# An antibody Fv against the helices and tail of YunG

A methionine ends the chain of the bacterial target YunG, and in the starting design it lies between the heavy chain (HC) and light chain (LC) of an antibody Fv. All structures and binding changes here come from a model's assessment of each predicted interface, not from measurement.

Target: MISSSEENIKEFQNILYKCWSINSSSKWTSNNPANGQCGVTSLVVNDFFGGDILKTKTLEGWHYYNRIEDNRFDFTDSQFLEKPMYLDILSNREEAFSDTNTEQYEYLRSRIKEYYSNM

Starting design: VH: QVQLVQSGAEVKKPGSSVKVSCKASGGTYDDYTVSWVRQAPGQGLEYLGEVRPEGGIANYNKKFKGRVTITADKSTSTAYMELSSLRSEDTAVYYCARVDFTEDPGLEAKTYWGQGTMVTVSS VL: DVVMTQSPLSLPVTLGQPASISCRSSQSVQFSDGDTFLNWFQQRPGQSPRRLIYKASNRASGVPDRFSGSGSGTDFTLKISRVEAEDVGVYYCMQSLHNPRTFGQGTKLEIK

Folding the sequences together gives this model.
Amino acid sequence: MISSSEENIKEFQNILYKCWSINSSSKWTSNNPANGQCGVTSLVVNDFFGGDILKTKTLEGWHYYNRIEDNRFDFTDSQFLEKPMYLDILSNREEAFSDTNTEQYEYLRSRIKEYYSNM
Amino acid sequence: QVQLVQSGAEVKKPGSSVKVSCKASGGTYDDYTVSWVRQAPGQGLEYLGEVRPEGGIANYNKKFKGRVTITADKSTSTAYMELSSLRSEDTAVYYCARVDFTEDPGLEAKTYWGQGTMVTVSS
Amino acid sequence: DVVMTQSPLSLPVTLGQPASISCRSSQSVQFSDGDTFLNWFQQRPGQSPRRLIYKASNRASGVPDRFSGSGSGTDFTLKISRVEAEDVGVYYCMQSLHNPRTFGQGTKLEIK
Repeated sequence: MISSSEENIKEFQNILYKCWSINSSSKWTSNNPANGQCGVTSLVVNDFFGGDILKTKTLEGWHYYNRIEDNRFDFTDSQFLEKPMYLDILSNREEAFSDTNTEQYEYLRSRIKEYYSNM
Repeated sequence: QVQLVQSGAEVKKPGSSVKVSCKASGGTYDDYTVSWVRQAPGQGLEYLGEVRPEGGIANYNKKFKGRVTITADKSTSTAYMELSSLRSEDTAVYYCARVDFTEDPGLEAKTYWGQGTMVTVSS
Repeated sequence: DVVMTQSPLSLPVTLGQPASISCRSSQSVQFSDGDTFLNWFQQRPGQSPRRLIYKASNRASGVPDRFSGSGSGTDFTLKISRVEAEDVGVYYCMQSLHNPRTFGQGTKLEIK
């Protein structure tokens, strides 16, 4: 598990931008790469950092994000013009998976793991 | 094929600093990491830290407590490792190692190592 | 830090015979999906290290098939099915799941 230091969070966010594609969300665009990525991203963040998956309600449905070492992290907030109202409702991997599928999740997870490979 | 060429050997006094360069030639990838590993004479390998130039964030082995600074200049394909407050225990060969990422997660990421730079710290 | 412990530290081997090197980690180096962030390196005399095995069992490009890796969790093995003269050198395991990345002490392979 990776610690949630400021450096690690920033690096992970940068790697996410590189790895998000149409293969991790059908809503992806070059102008909004985080669009539709919240479920799949919350799962991959959970894989690397541990912690909890949280959810909140938006006009478009449920929005998934993470709590790591007692702090909230929304890696896909760039998809929004205004930040959502964070209700911090406890969720789980099963619910977050309803926002994605196995192919999208395995694609994103595999892309991210390559950045954490050996020398 | 990527080649990593490191700067030449250095002899330093205790308390000074050293900056070792690692220049890549060849290669077409723009997303990679450069790691720094050292090897004291007759000893094993020790990780210092790494940088991913695209992100600009370095990660460090906490053992060095801010004595190490790892940077990169993407325009020259050169990474740097600076170690300050040198001690005799810092005498080692310093290696850079590079991992080139691909967009295809089914492909093996290619790795390369520099030739090493001997840093000798003596009074 | 995760401690990587290699055994043996010195390994004299007769040409053509098998060799086996053990590596044990003080914590699991297995990712949540089962992938294992355990690597093997070879350092020939006077040379830089070179990757042999990644993710515990995958041979890197250009590595002869006489090299194989196995293991999971905390217990790992590098095997050379028939040792050749060019295999002389020091072999290191390294874990890359936990920060900092940590190496084993090294195993010096020599021809007897």

Numbering is sequential along each chain, and residues without an HC or LC label belong to YunG. Each mutant is made from and compared with the reference, the best design so far.

## CDR-L3 and the heavy-chain loops

Mutant 1 is HC G55R/LC R101N. The glycine grazes E11 and N14, and the arginine rests against M119. Can the pair be regarded as beneficial for predicted binding?

Result: No, it is highly detrimental. The model finds no reliable pose, so contacts cannot explain the loss or assign it to either replacement.

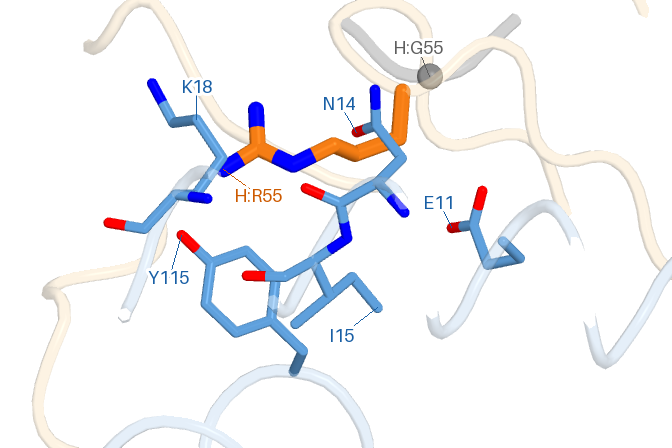
HC G55R near E11, N14 and K18, with the old side chain gray, the new one orange and target residues blue. Only one of the repeated predictions is pictured each time, with dashes for its possible hydrogen bonds; some don't hold up in repeat predictions, and the text doesn't count them.

Mutant 2, HC F101L, replaces a CDR-H3 ring lying against E114 and Y115. Does it improve predicted binding, or is it a liability?

Result: It is a severe liability. The complex cannot be placed with confidence. Leucine probably lacks the broad, flat surface that this stretch of helix needs.

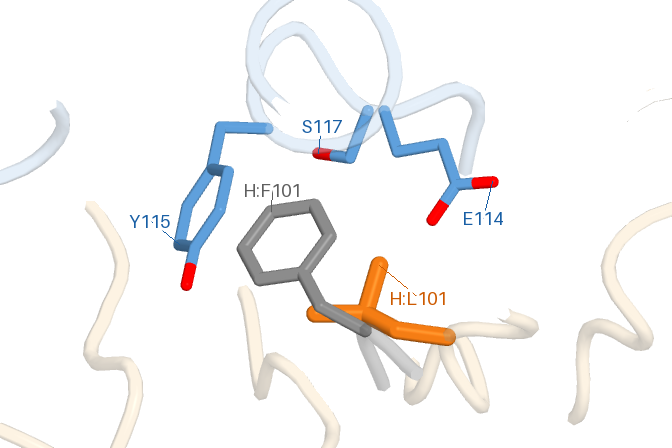
HC F101L beside E114, Y115 and S117.

Mutant 3, LC N99A, shortens a CDR-L3 residue with no consistent target contact. Does it represent an improvement in modelled binding?

Result: Yes, a large one, and it becomes the reference. The alanine meets E7 and N8, and its backbone hydrogen-bonds to N8. LC S96 gains a hydrogen bond to the Y116 backbone and LC L97 reaches I2, while HC R52 loses its bonds to E11 and N14. A compact, nonpolar residue may let the loop settle closer.

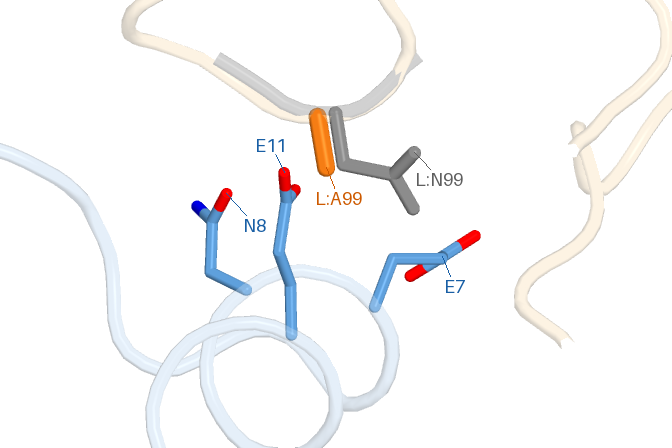
LC N99A with E7, N8 and E11.

Mutant 4 is LC R101N alone. In the reference, this arginine forms a salt bridge with E11 and a hydrogen bond to the N118 backbone. Should the mutant be considered a predicted downgrade?

Result: Yes, a steep one. Asparagine only brushes M119, and the contacts gained by LC S96 and LC L97 disappear. Arginine's reach and charge seem to hold CDR-L3 in place.

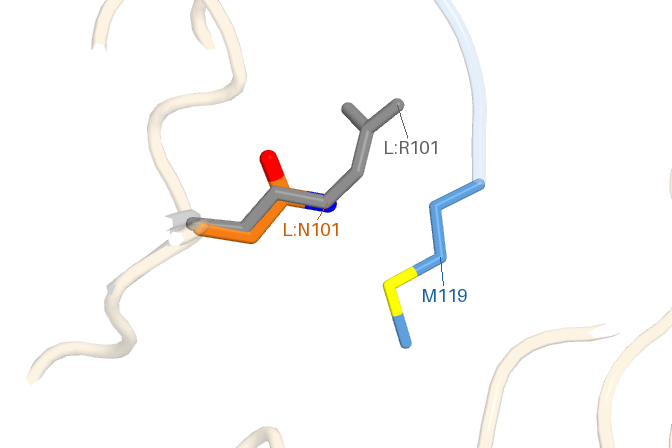
LC R101N near M119.

Mutant 5, LC S96I, replaces the serine that hydrogen-bonds to the Y116 backbone. Which bin does the prediction fall into: stronger binder, weaker binder or no change?

Result: Weaker binder. Isoleucine touches Y116 and S117, but the serine's hydrogen bond is gone, as is the one from LC R51 to N118. Added bulk apparently cannot repay these polar losses.

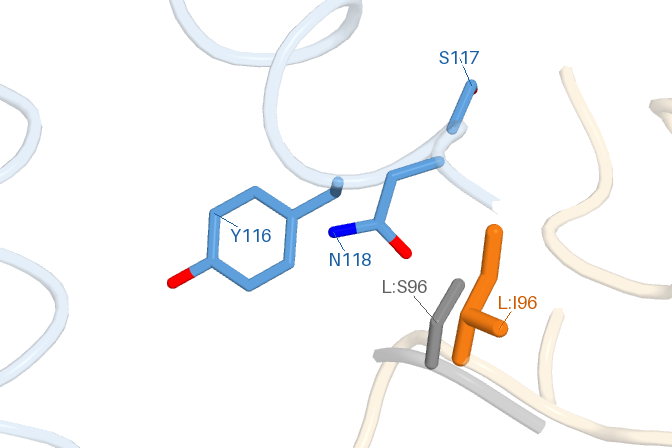
LC S96I beside Y116, S117 and N118.

Mutant 6 is HC S35I/LC A99Y. The serine skims M119, and the alanine engages E7 and N8. Does predicted binding survive intact?

Result: No, it weakens. Isoleucine presses against M119, while tyrosine contacts Y116 instead of E7 and N8. The ring may be too large for alanine's niche, though the two effects cannot be separated.

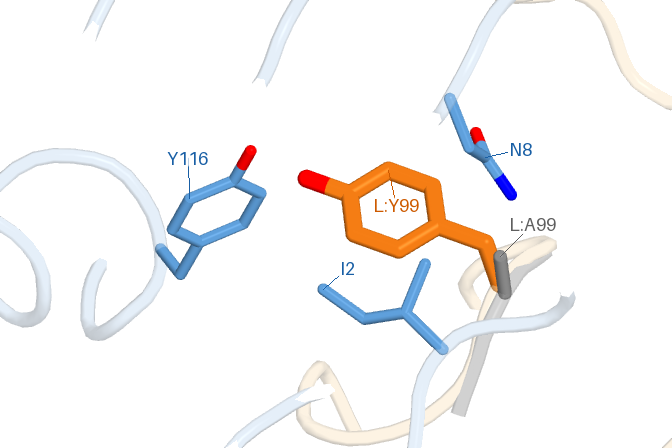
LC A99Y with I2, N8 and Y116.

## CDR-L1 and CDR-H1

Mutant 7, LC N39Y, enlarges a residue that just reaches S117. Can it be regarded as beneficial for modelled engagement of the target?

Result: No, it is detrimental. Tyrosine lies against S117 and N118, so the contacts alone do not explain the loss. Crowding near the target's tail is one possibility.

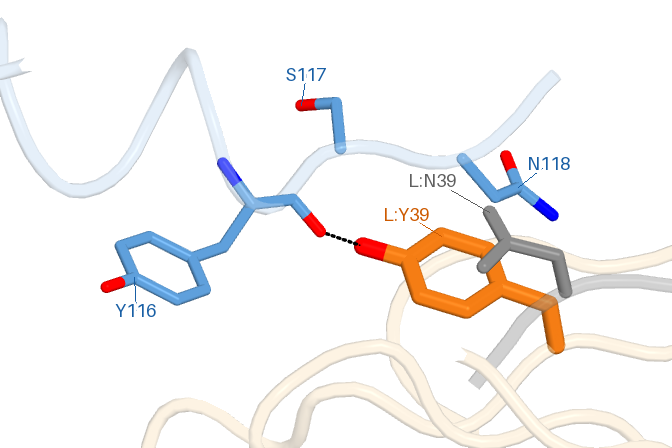
LC N39Y near Y116, S117 and N118.

Mutant 8, HC D31Y, replaces an aspartate that pairs with the charge of K18 and hydrogen-bonds to Y115. Is it expected to improve binding, or to be a liability?

Result: Neither; it is about neutral, and the reference stays. Tyrosine finds no lasting contact, but HC T33 meets Y115, HC I57 meets Y17 and HC R52 bonds to the K18 backbone. These gains may offset the losses.

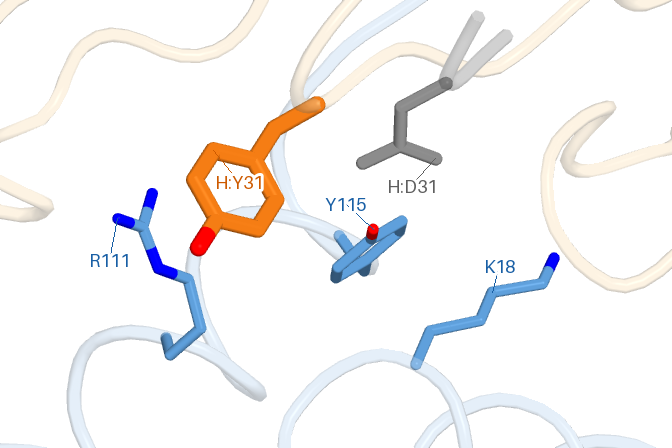
HC D31Y with K18, R111 and Y115.

Mutant 9, LC F37M, removes a ring spanning K113, Y116 and S117. Does it represent an improvement in predicted binding?

Result: No, a regression. Methionine keeps K113 and S117 but loses Y116. A flexible chain probably covers this helix less well than a rigid ring.

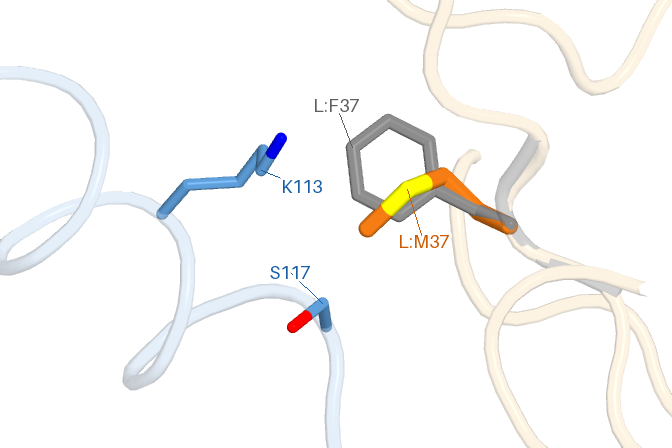
LC F37M beside K113 and S117.

## The tail pocket and the surrounding helices

Mutant 10 is HC T111W/LC A99N. The threonine lines the pocket around M119, and the alanine sits against E7 and N8. Should the pair be considered a downgrade in computed binding?

Result: Yes, a downgrade. Tryptophan contacts and hydrogen-bonds to N118, asparagine scarcely reaches N8, and M119 loses HC Y47, HC V99 and LC F41. Undoing mutant 3 could account for the decline, so the tryptophan's own effect is unknown.

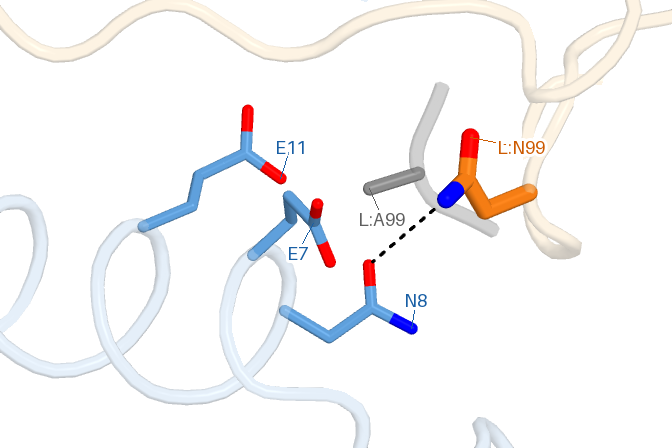
LC A99N near E7, N8 and E11.

Mutant 11 is HC N59D/LC D35R. The asparagine lightly touches K10, E11 and N14, and the aspartate forms a salt bridge with K113. Does the prediction sort as stronger binder, weaker binder or no change?

Result: Much weaker binder, with no trustworthy pose. Repulsion is plausible at both sites, since arginine would face K113 and the new aspartate would approach E11. Neither can be blamed alone.

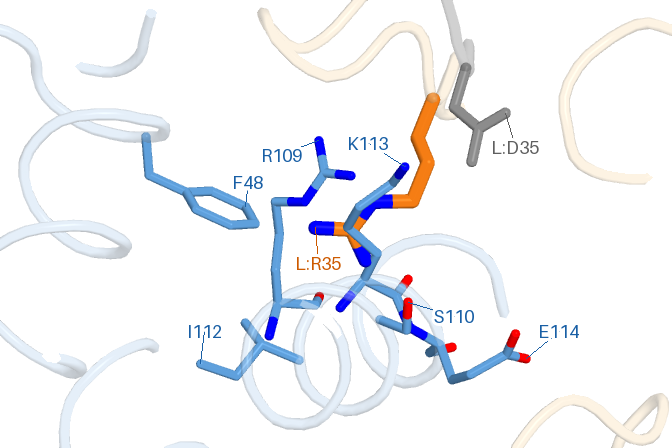
LC D35R with F48, R109, K113 and E114.

Mutant 12, LC A99P, replaces the alanine that touches E7 and bonds through its backbone to N8. Does modelled binding survive intact?

Result: Yes, essentially intact, and the reference keeps alanine. Proline holds no steady contact, while HC R52 regains its bonds to E11 and N14. The bond to N8 thus looks dispensable, and being compact and nonpolar may matter more here.

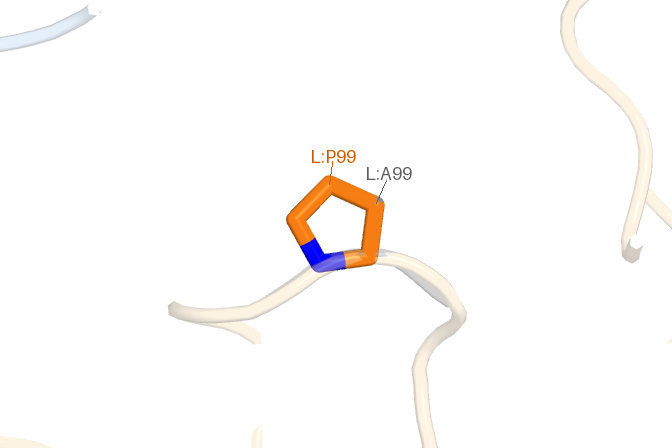
LC A99P, with no target residue close enough to be drawn.

Mutant 13, HC T102P, alters a CDR-H3 residue with no persistent hold on YunG. Can it be regarded as beneficial for predicted engagement?

Result: Yes, it is beneficial and becomes the reference. Proline only grazes R111, which explains little. It may stiffen the loop in a shape that presents the neighboring HC F101 well.

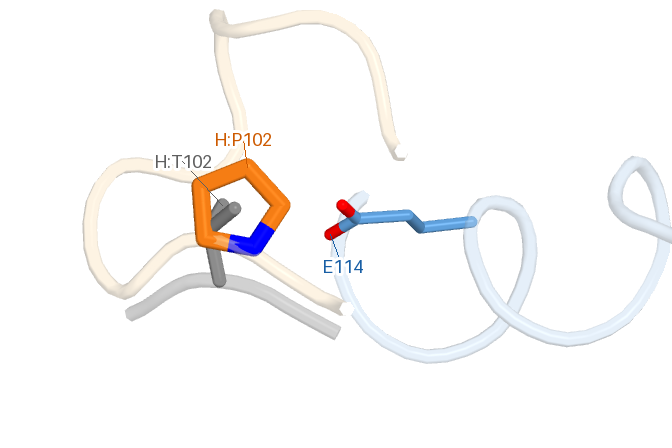
HC T102P near E114.

Mutant 14 is HC R52F/LC S32N. The arginine makes only glancing contact with N14, I15 and Y115, as the serine does with D47. Does the pair improve predicted binding, or is it a liability?

Result: It improves predicted binding and is carried forward. Phenylalanine settles against K18 and Y115, and asparagine hydrogen-bonds to D47. A neutral ring may suit a lysine and tyrosine patch better than a positive charge does, and asparagine reaches farther than serine. Either or both could be responsible.

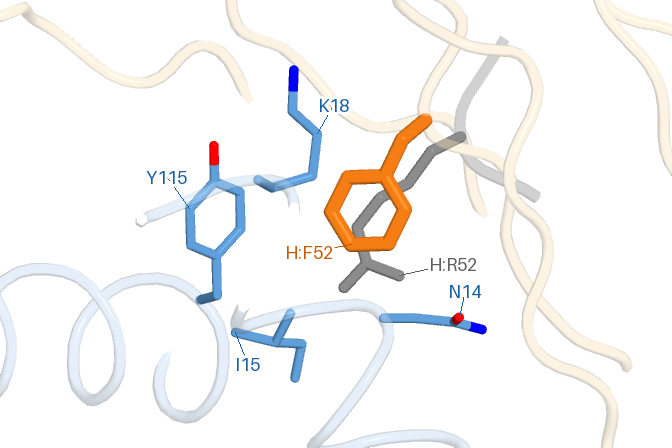
HC R52F with N14, I15, K18 and Y115.

## The whole interface

The best design is mutant 14, which carries HC R52F/T102P and LC S32N/N99A. It is predicted to bind far better than the start, with a confidently modelled interface.

Final design: VH: QVQLVQSGAEVKKPGSSVKVSCKASGGTYDDYTVSWVRQAPGQGLEYLGEVFPEGGIANYNKKFKGRVTITADKSTSTAYMELSSLRSEDTAVYYCARVDFPEDPGLEAKTYWGQGTMVTVSS VL: DVVMTQSPLSLPVTLGQPASISCRSSQSVQFNDGDTFLNWFQQRPGQSPRRLIYKASNRASGVPDRFSGSGSGTDFTLKISRVEAEDVGVYYCMQSLHAPRTFGQGTKLEIK

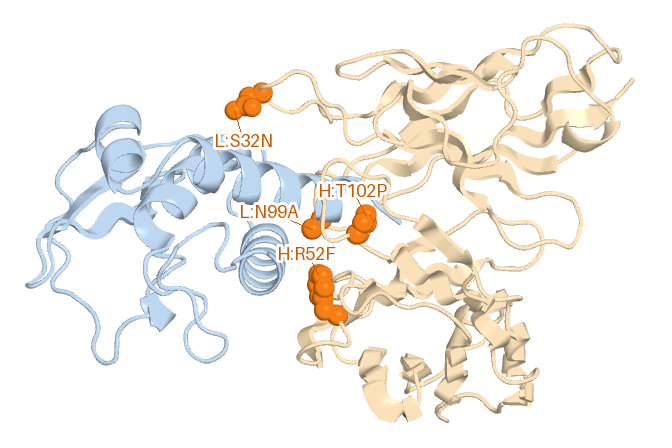
The final complex, with YunG pale blue, the Fv pale orange and side chains that differ from the start as orange spheres.

The predictions favor a binder that encloses M119 in a largely hydrophobic pocket between its chains, here including HC V37, Y47, V99 and W113 and LC F41, M94 and F103. Beside that pocket, they favor a long, positive arginine at LC 101 and a small, hydrogen-bonding serine at LC 96, both gripping the target's backbone.

Along the last helix, they favor aromatic rings at HC 101 and LC 37, with aspartates at LC 33 and LC 35 facing the positive patch of R109 and K113. Alanine or proline suits LC 99, and proline suits HC 102. Phenylalanine at HC 52 and asparagine at LC 32 are supported only as a pair, while HC 31 tolerates losing its charge.

The predictions argue against trading the rings at HC 101 and LC 37 for aliphatic chains, shortening LC R101, or adding bulk at LC 39 and LC 96. Introducing like charges opposite K113 and E11 together is also strongly disfavored.